# Fitting a nanobody to a phage minor tail protein

How do you hold on to a surface that is oily in one place and charged just next door? Our target, a minor tail protein from Gaiavirus, or possibly one domain of it, poses that problem. It offers a strand with backbone groups available for hydrogen bonding, hydrophobic side chains on the strand and neighbouring helices, and a scattering of arginines and glutamates. A binder must cover the oily parts without stranding polar groups away from water.

Every structure and binding effect here is computed, and none is measured.

Here is the target: MRTRTLEVIAPITPDMEVDVLRWLNRESFEIMAEDRGLMVIDYIETELDPKTISRESRELMPDARWVEFKVVCKYQPEIEELLNQHLGRQDD

And here is our starting nanobody: EVQLVESGGGLVEAGGSLRLSCVASGLTSSTYDMAWFRQVPGQEREFVSHISAGGTLIYYADSVKGRFTISRDNAKNAMYLQMNELKPDDTAVYYCAARKGTLLIYKDELFYDFWGQGTQVTVSS

The two are predicted to dock like this:
């Protein structure tokens, strides 16, 4: 089994928080990952320091908190070729 | 048919600058999020930078923050990466990537549906 971490950052404003979190949760990421042959083994939400976000983005959404979602997955090595084909990688 | 074509790569001495371009066809770039990734042979493709469809949500990997600037010109269906203060560690094939736009920043290559062929950047010491 090999491990892969999928990473997404979302701005979450107070007026959209309920709607955003309905779709950004462990179950939703599990569905997306399983469609690609990945099994979720850990799910981590981390609120980011606004200083790590570009000034332009912070100015556009000054009342947003920024959350990084890390979805830790495992998969069988046999699907590595399928993942590479999906990504359009140039294999040697 | 969607095509992304990178250009602007080359050989440059450390401390130098390059500007990469990615021109899209077969999609309307204003509805697509776009990103730059880079890859050294034998290594995984590494996230470099993300820019949203509207050009307003921008994010950089820590290794390039402050040195690289991503931008886009939706009238030209193009995305750019201005690379300053280049280091030998920046040597890689640089790829542009695209996916239908959302308000999210996607740092993993699996989230992107369309890819260019890559352009080589080589930074000599």
């Amino acid at each position: 089994m090999r491990t892969r971490t999928l990473e997404v950052i979302a701005p979450i404003t107070p007026d959209m928080e309920v709607d955003v979190l309905r779709w950004l949760n462990r179950e939703s990421f599990e569905i997306m990952a399983e469609d690609r042959g990945l099994m979720v083994i850990d799910y981590i939400e981390t609120e980011l320091d606004p200083k790590t976000i570009s000034r332009e983005s912070r100015e556009l959404m000054p009342d947003a908190r920024w959350v990084e979602f890390k979805v830790v997955c495992k998969y069988q090595p046999e699907i590595e070729e399928l993942l590479n084909q999906h990504l359009g990688r140039q294999d040697d | 048919e969607v095509q992304l074509v990178e250009s602007g790569g080359g050989l440059v001495e450390a401390g130098g600058s390059l500007r990469l371009s990615c021109v899209a066809s077969g999609l309307t770039s204003s509805t697509y999020d776009m990103a730059w990734f880079r890859q050294v042979p034998g290594q995984e493709r590494e996230f470099v930078s993300h820019i949203s469809a509207g050009g307003t949500l921008i994010y950089y990997a820590d290794s390039v923050k402050g040195r690289f600037t991503i931008s886009r010109d939706n009238a030209k269906n193009a995305m750019y990466l201005q690379m300053n203060e280049l280091k030998p560690d920046d040597t890689a094939v640089y790829y542009c990537a695209a996916r239908k736009g959302t308000l999210l920043i996607y740092k993993d290559e699996l989230f992107y549906d369309f890819w260019g062929q890559g352009t080589q950047v080589t930074v000599s010491s």

Numbering runs sequentially along each chain, with no antibody numbering scheme. Swaps are always in the binder, and each step is compared with the parent sequence, the best design up to that point.

At the outset, the binder's CDR3 loop pairs with the target strand around E7 and I9, with hydrophobic contacts nearby and salt bridges to target R4, E7, E68 and R89. CDR2 lies against the target's stretch from I53 to L60.

## 1. D33N+T56D+I58V

Relative to the parent sequence, D33N+T56D+I58V is predicted to bind better. Position 33, in CDR1, has no steady target contact either way. In CDR2, T56 has a backbone hydrogen bond to target S57 and rests on target L60, whereas aspartate only grazes them. V58 keeps the backbone bonds to target S54 and S57 but gives up isoleucine's packing on S54. Meanwhile, binder L103 gains contact with target M16.

These contacts don't clearly explain the gain, and no single swap can take credit. We carry all three forward.

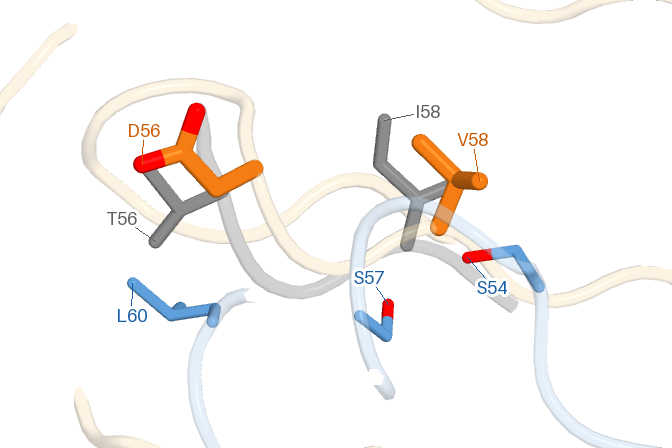
I58V and T56D near target S54, S57 and L60, with old side chains gray, new ones orange and target residues blue. Dashes in these pictures mark polar contacts in a single prediction; the discussion ignores those that don't recur across predictions.

## 2. L103I

Swap in L103I and the modelled binder holds on about as well as its parent. This CDR3 leucine lies against target M16, while isoleucine only brushes target P11, M16 and V20. That particular fit seems to matter little. We keep leucine.

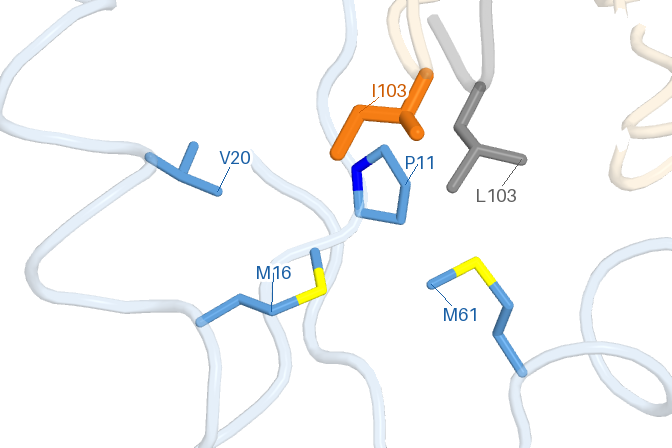
L103I beside target P11, M16, V20 and M61.

## 3. L110Y

For L110Y, the prediction is a loss of affinity. Leucine, in CDR3, nestles among target R4, L6, L83 and L87, with a backbone hydrogen bond to target H86. Tyrosine keeps L6 and L83 and reaches target L38, but loses the rest. A broad, hydroxyl-tipped ring may suit this leucine-rich spot less well than a compact aliphatic group. Leucine stays.

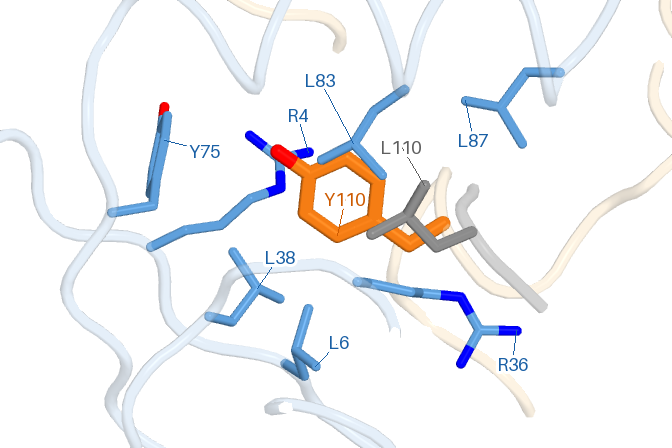
L110Y among target R4, L6, R36, L38, L83 and L87.

## 4. L104F

After L104F, we expect a gain in affinity over the parent sequence. Leucine at this CDR3 position touches target V8, A10 and L24. Phenylalanine keeps those and adds target V20 and W23. The ring probably fills more of the hydrophobic space between strand and helix, without bringing in a polar group that needs a partner. F104 joins the parent sequence.

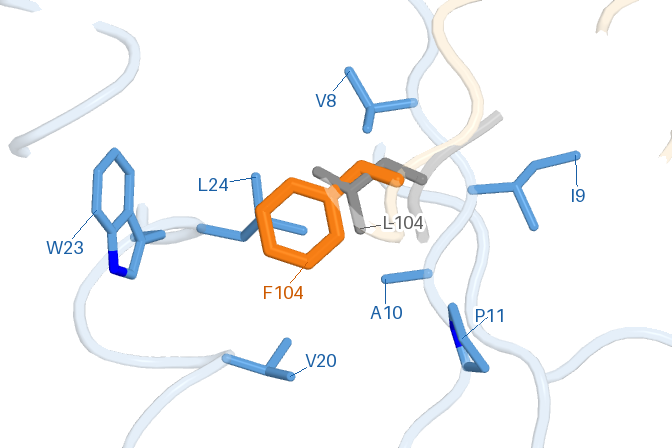
L104F with target V8, A10, V20, W23 and L24.

## 5. V58L

V58L leaves predicted binding about where it is. Both residues hydrogen-bond through the backbone to target S54 and S57, and leucine adds contact with target E56. Perhaps an oily side chain gains little by leaning on a glutamate. We stay with valine.

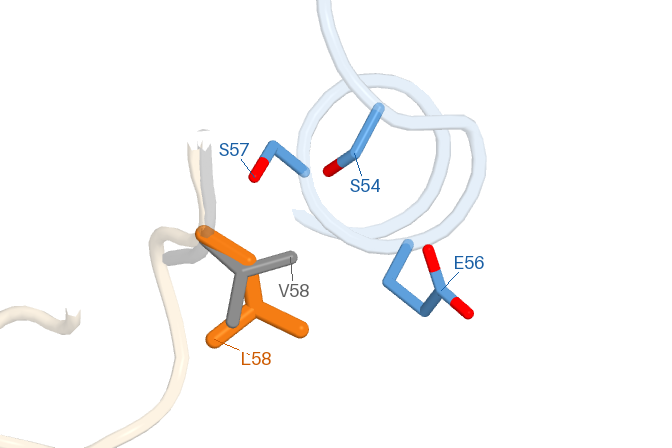
V58L alongside target S54, E56 and S57.

## 6. F104E+Y106K+L110N

Computed binding by the F104E+Y106K+L110N variant trails far behind the parent's. No reliable bound arrangement emerges, so we can only ask what is removed. In the parent, F104 fills the space beside target W23, Y106 covers target V8, and L110 meets target R4, L83 and L87.

Each becomes charged or polar. Pulling such groups out of water onto largely hydrophobic surfaces is costly, which plausibly explains the loss, though we can't apportion it. None is kept.

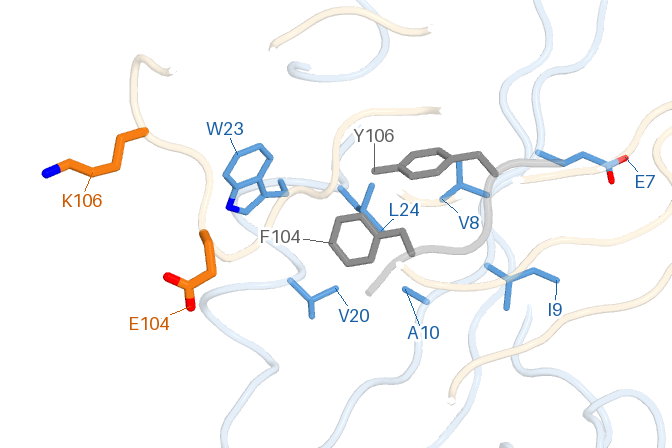
F104E and Y106K, laid onto the earlier design's pose, near target V8, A10, V20, W23 and L24.

## 7. Y112M

Relative to the parent, Y112M is expected to bind worse. Neither residue at this CDR3 position touches the target steadily, yet binder L110 loses contact with target L83. Tyrosine may help hold the loop in shape, although the contacts can't establish that. We retain it.

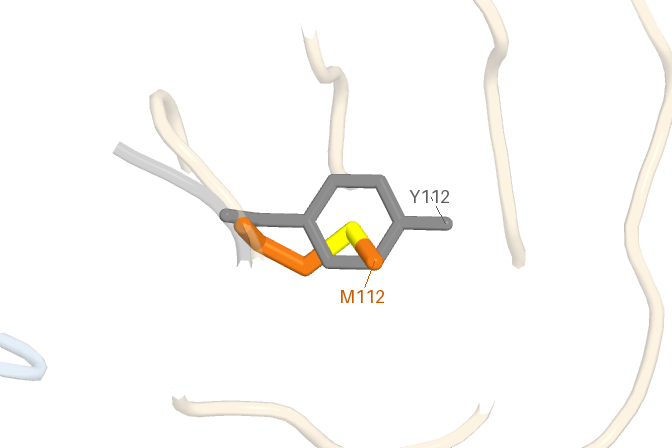
Y112M, with no target residue close enough to be drawn.

## 8. E109W+L110D

Put in E109W+L110D and the model gives a much weaker binder. Tryptophan trades E109's salt bridges to target R4 and R89 for packing on target R4, L83 and L87. Aspartate at 110 forms a salt bridge with target R36 but abandons L83 and L87. Binder Y59 gains target T52, while binder F111 loses target F29.

So a new salt bridge is no guarantee. Losing leucine may be the problem, consistent with step 3, but the swaps aren't separated here. We drop both.

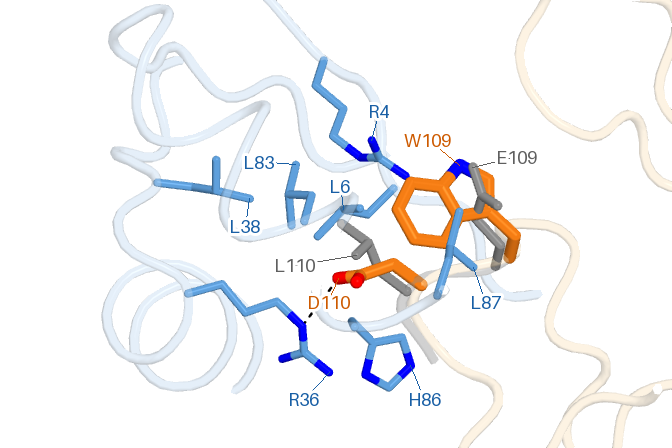
E109W and L110D near target R4, R36, L83 and L87.

## 9. L57Q+I105T+F111W

The forecast for L57Q+I105T+F111W is a large affinity loss. In CDR2, glutamine keeps contact with target S57 but exchanges target W66 for L60. In CDR3, T105 preserves the backbone pairing and packing with target I9, though with less hydrophobic surface. W111 still meets target V8, F29 and M32 and gains a hydrogen bond to the backbone of target E7, but leaves target L6, which binder L110 picks up.

Many contacts survive, so the cost may lie in their quality, with added polarity and a bulkier ring. We can't isolate a cause, and the parent stands.

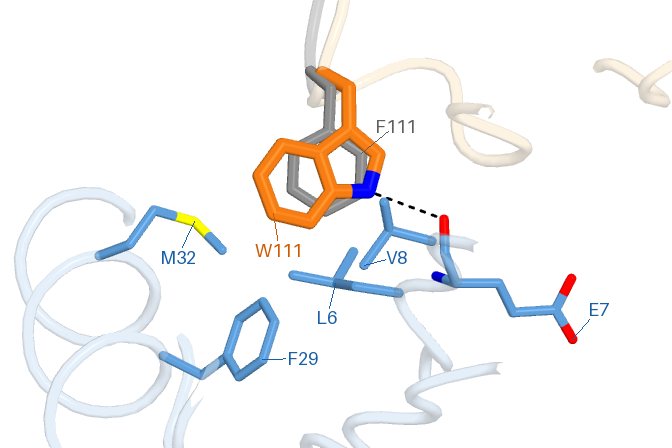
F111W among target L6, E7, V8, F29 and M32.

## 10. V58I

After V58I, which restores the starting residue, we expect parity with the parent. The backbone bonds to target S54 and S57 persist. Valine, leucine and isoleucine all perform similarly, suggesting that the main chain does the work here, and that I58V alone is unlikely to explain step 1. Valine remains.

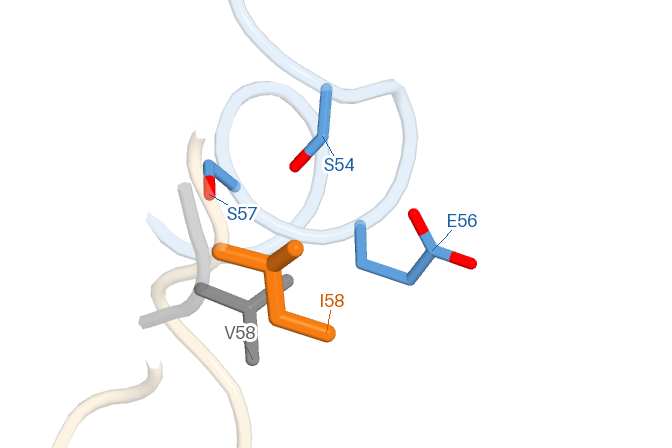
V58I next to target S54, E56 and S57.

## 11. I105F+Y112H

I105F+Y112H makes the binder, by prediction, far less potent at binding. F105 maintains the backbone pairing and packing with target I9 and adds target W66, while binder L57 gains target M61. Position 112 has no steady contact before or after.

The contacts don't explain this loss. Step 7 makes the missing tyrosine a suspect, but the ring at 105 could also contribute. Neither swap goes forward.

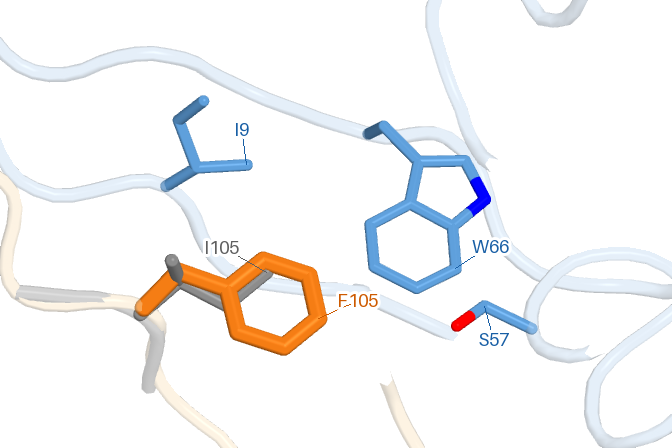
I105F near target I9, S57 and W66.

## 12. I105R

Modelled binding by the I105R variant falls far short of the parent's, and no dependable pose is found. Isoleucine lies against target I9, right where the backbones pair. Its branched, nonpolar side chain suits a strand, whereas arginine would put a long, charged group in oily surroundings. Threonine and phenylalanine also appear only in losing variants, so the position may be particular about both shape and polarity. We keep isoleucine.

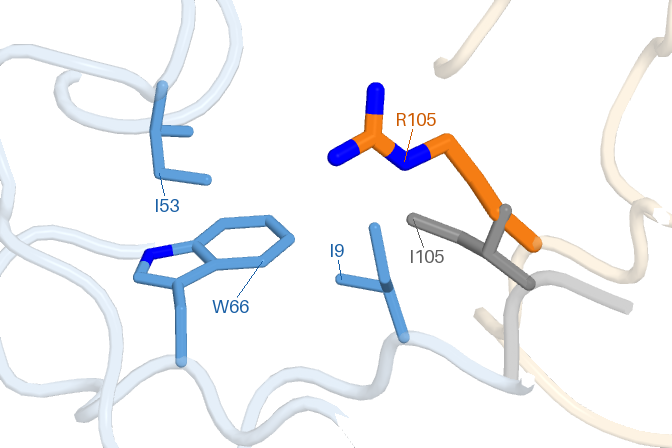
I105R with target I9, I53 and W66.

## 13. G55I

Relative to the parent, G55I is predicted to bind better. This CDR2 glycine has no steady target contact. Isoleucine reaches target M61, and binder L57 now settles against that methionine too. Together they probably shelter its flexible, nonpolar side chain from water, extending the interface. I55 is carried forward.

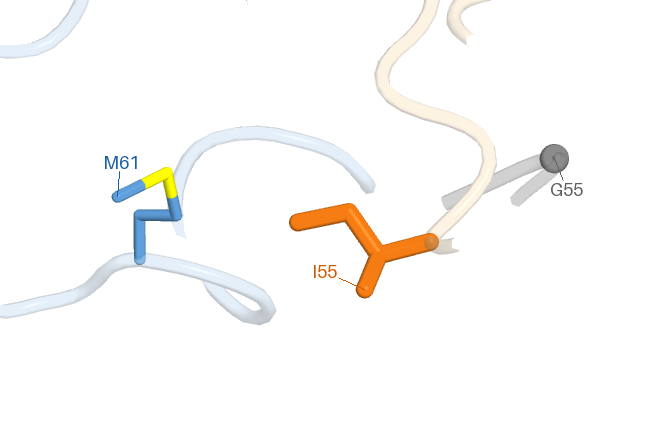
G55I beside target M61, with the old binder laid onto the new pose.

## 14. D108N+E109N

Swap in D108N+E109N and we have a stronger binder in the model. Both CDR3 acids give up salt bridges to target R4. N108 still touches target L6 and now hydrogen-bonds to the backbone of target T5 and E7. N109 leaves target L87 and bonds to the backbone of target L83.

The surroundings adjust too. In the binder's framework, E44 takes over the salt bridge to target R4, Q39 bonds to the backbone of target N84, and R45 no longer sits near the like-charged target R89. Binder L110 moves off target R4 and L87.

Unlike a carboxylate, an amide can donate hydrogen bonds to backbone carbonyls, which may be the advantage here. The credit belongs to the pair, and we keep both.

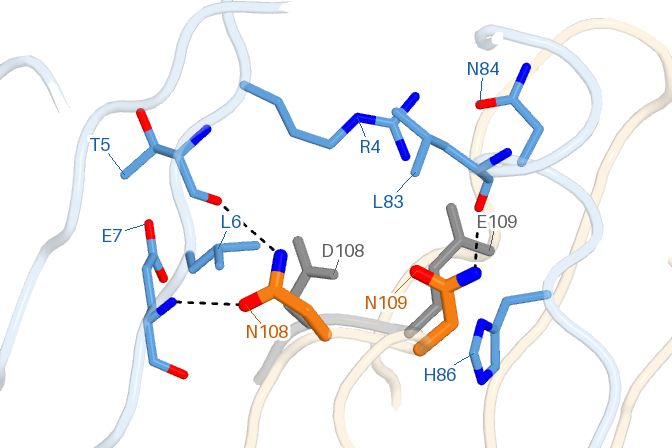
D108N and E109N near target R4, T5, L6, E7, L83 and N84.

## 15. N109L+L110A

For N109L+L110A, the calculation points to a large drop in affinity. Leucine at 109 can't make asparagine's side-chain hydrogen bond and only skims target L83 and N84. L110, by now packed against target R36, L83 and H86, becomes an alanine with no steady contact. Binder Q39 and E44 lose their bonds to target N84, and E44 ends up near the like-charged target E80.

The pair seems to loosen this whole side of the interface. We take neither.

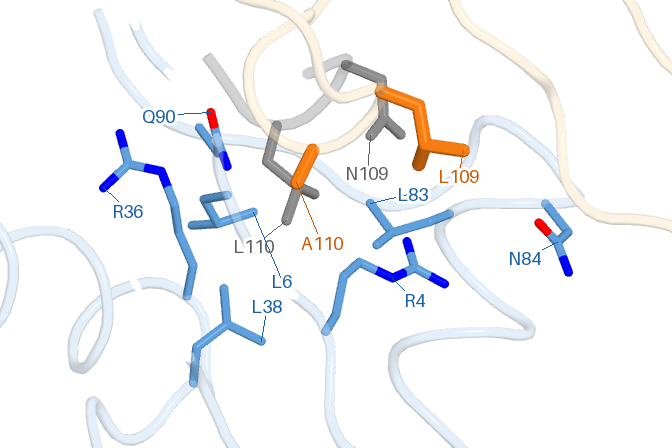
N109L and L110A near target R4, R36, L38, L83 and N84.

## 16. F104W+N108I

After F104W+N108I, we expect far weaker binding than the parent's, with no trustworthy pose to inspect. Tryptophan may be too large for the space F104 occupies among target A10, V20, W23 and L24. Isoleucine cannot reproduce N108's side-chain bonds to the target backbone at T5 and E7. Either or both could be responsible, and the parent is unchanged.

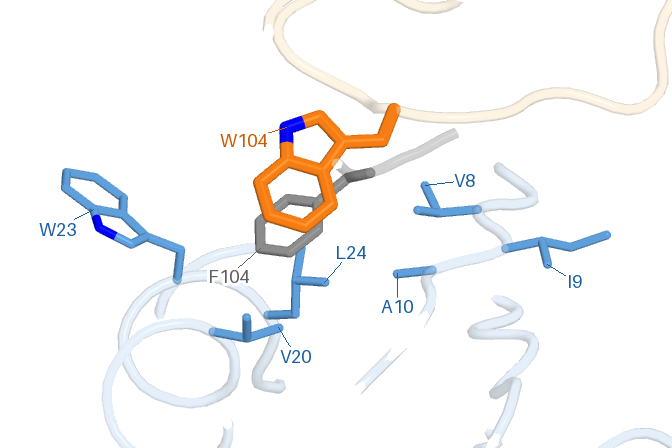
F104W near target V8, A10, V20, W23 and L24.

## 17. F114A

F114A leaves the binder about equally potent in the prediction. This CDR3 ring only grazes target G88 and Q90, and alanine makes no steady contact. Binder L110 loses its packing on target R36 at no evident cost. The ring appears to contribute little to binding, but with nothing gained, we keep it.

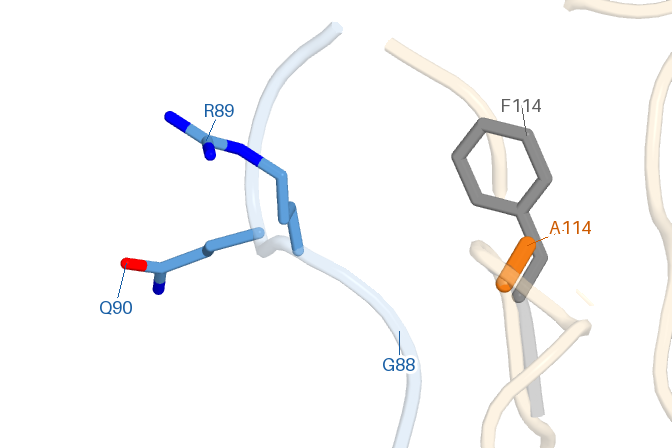
F114A beside target G88, R89 and Q90.

## 18. Y112T

Predicted binding by the Y112T variant lags far behind the parent's, and the complex has no convincing pose. Y112 now makes a backbone hydrogen bond to target H86, but threonine has a backbone too, so that alone doesn't explain the loss. Methionine also does worse here, as does the variant containing histidine. We can infer that tyrosine may support the loop's binding shape, and it stays.

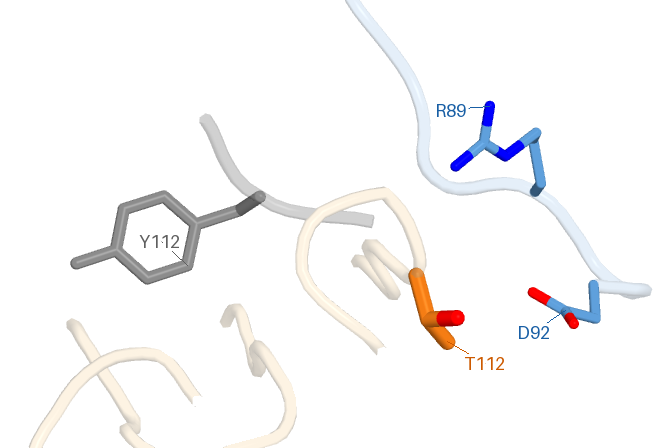
Y112T, laid onto the earlier design's pose, near target R89 and D92.

## What this target wants

The best design comes from step 14 and carries D33N+G55I+T56D+I58V+L104F+D108N+E109N. It is predicted to bind far better than the start, with a confidently modelled interface.

Here is its sequence: EVQLVESGGGLVEAGGSLRLSCVASGLTSSTYNMAWFRQVPGQEREFVSHISAGIDLVYYADSVKGRFTISRDNAKNAMYLQMNELKPDDTAVYYCAARKGTLFIYKNNLFYDFWGQGTQVTVSS

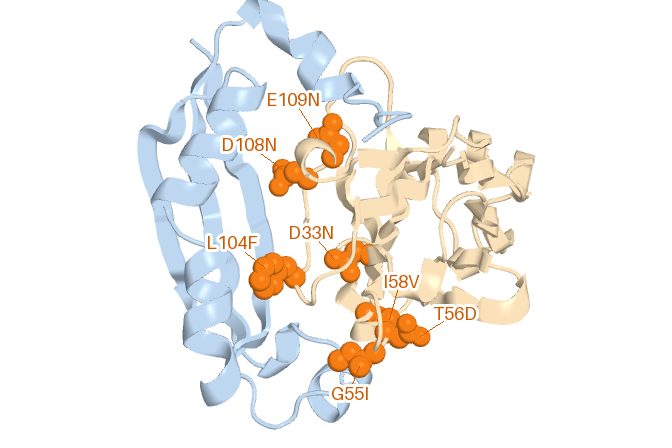
The whole final complex, with the target pale blue, the binder pale orange and side chains that differ from the start as orange spheres.

The predictions favor a CDR3 that pairs with the target strand through the backbones of I105 and K107, with the lysine also bridging to target E7 and E68. Around that, they favor well-fitted hydrophobic side chains in the binder: phenylalanine at 104 beside target W23, isoleucine at 105 on target I9, and leucine at 110 against target L83. Binder Y106 and F111 cover target V8, though neither is tested alone.

At binder positions 108 and 109, the models prefer a pair of asparagines bonding to the target backbone, with framework E44 answering target R4. In CDR2, they favor isoleucine at 55, joining binder L57 on target M61. Binder positions 58, 103 and 114 tolerate the substitutions tried.

What the predictions discourage is putting charge into the hydrophobic contacts, assuming that a bigger ring will fit better, or replacing binder Y112, whose importance is easy to miss from its contacts alone.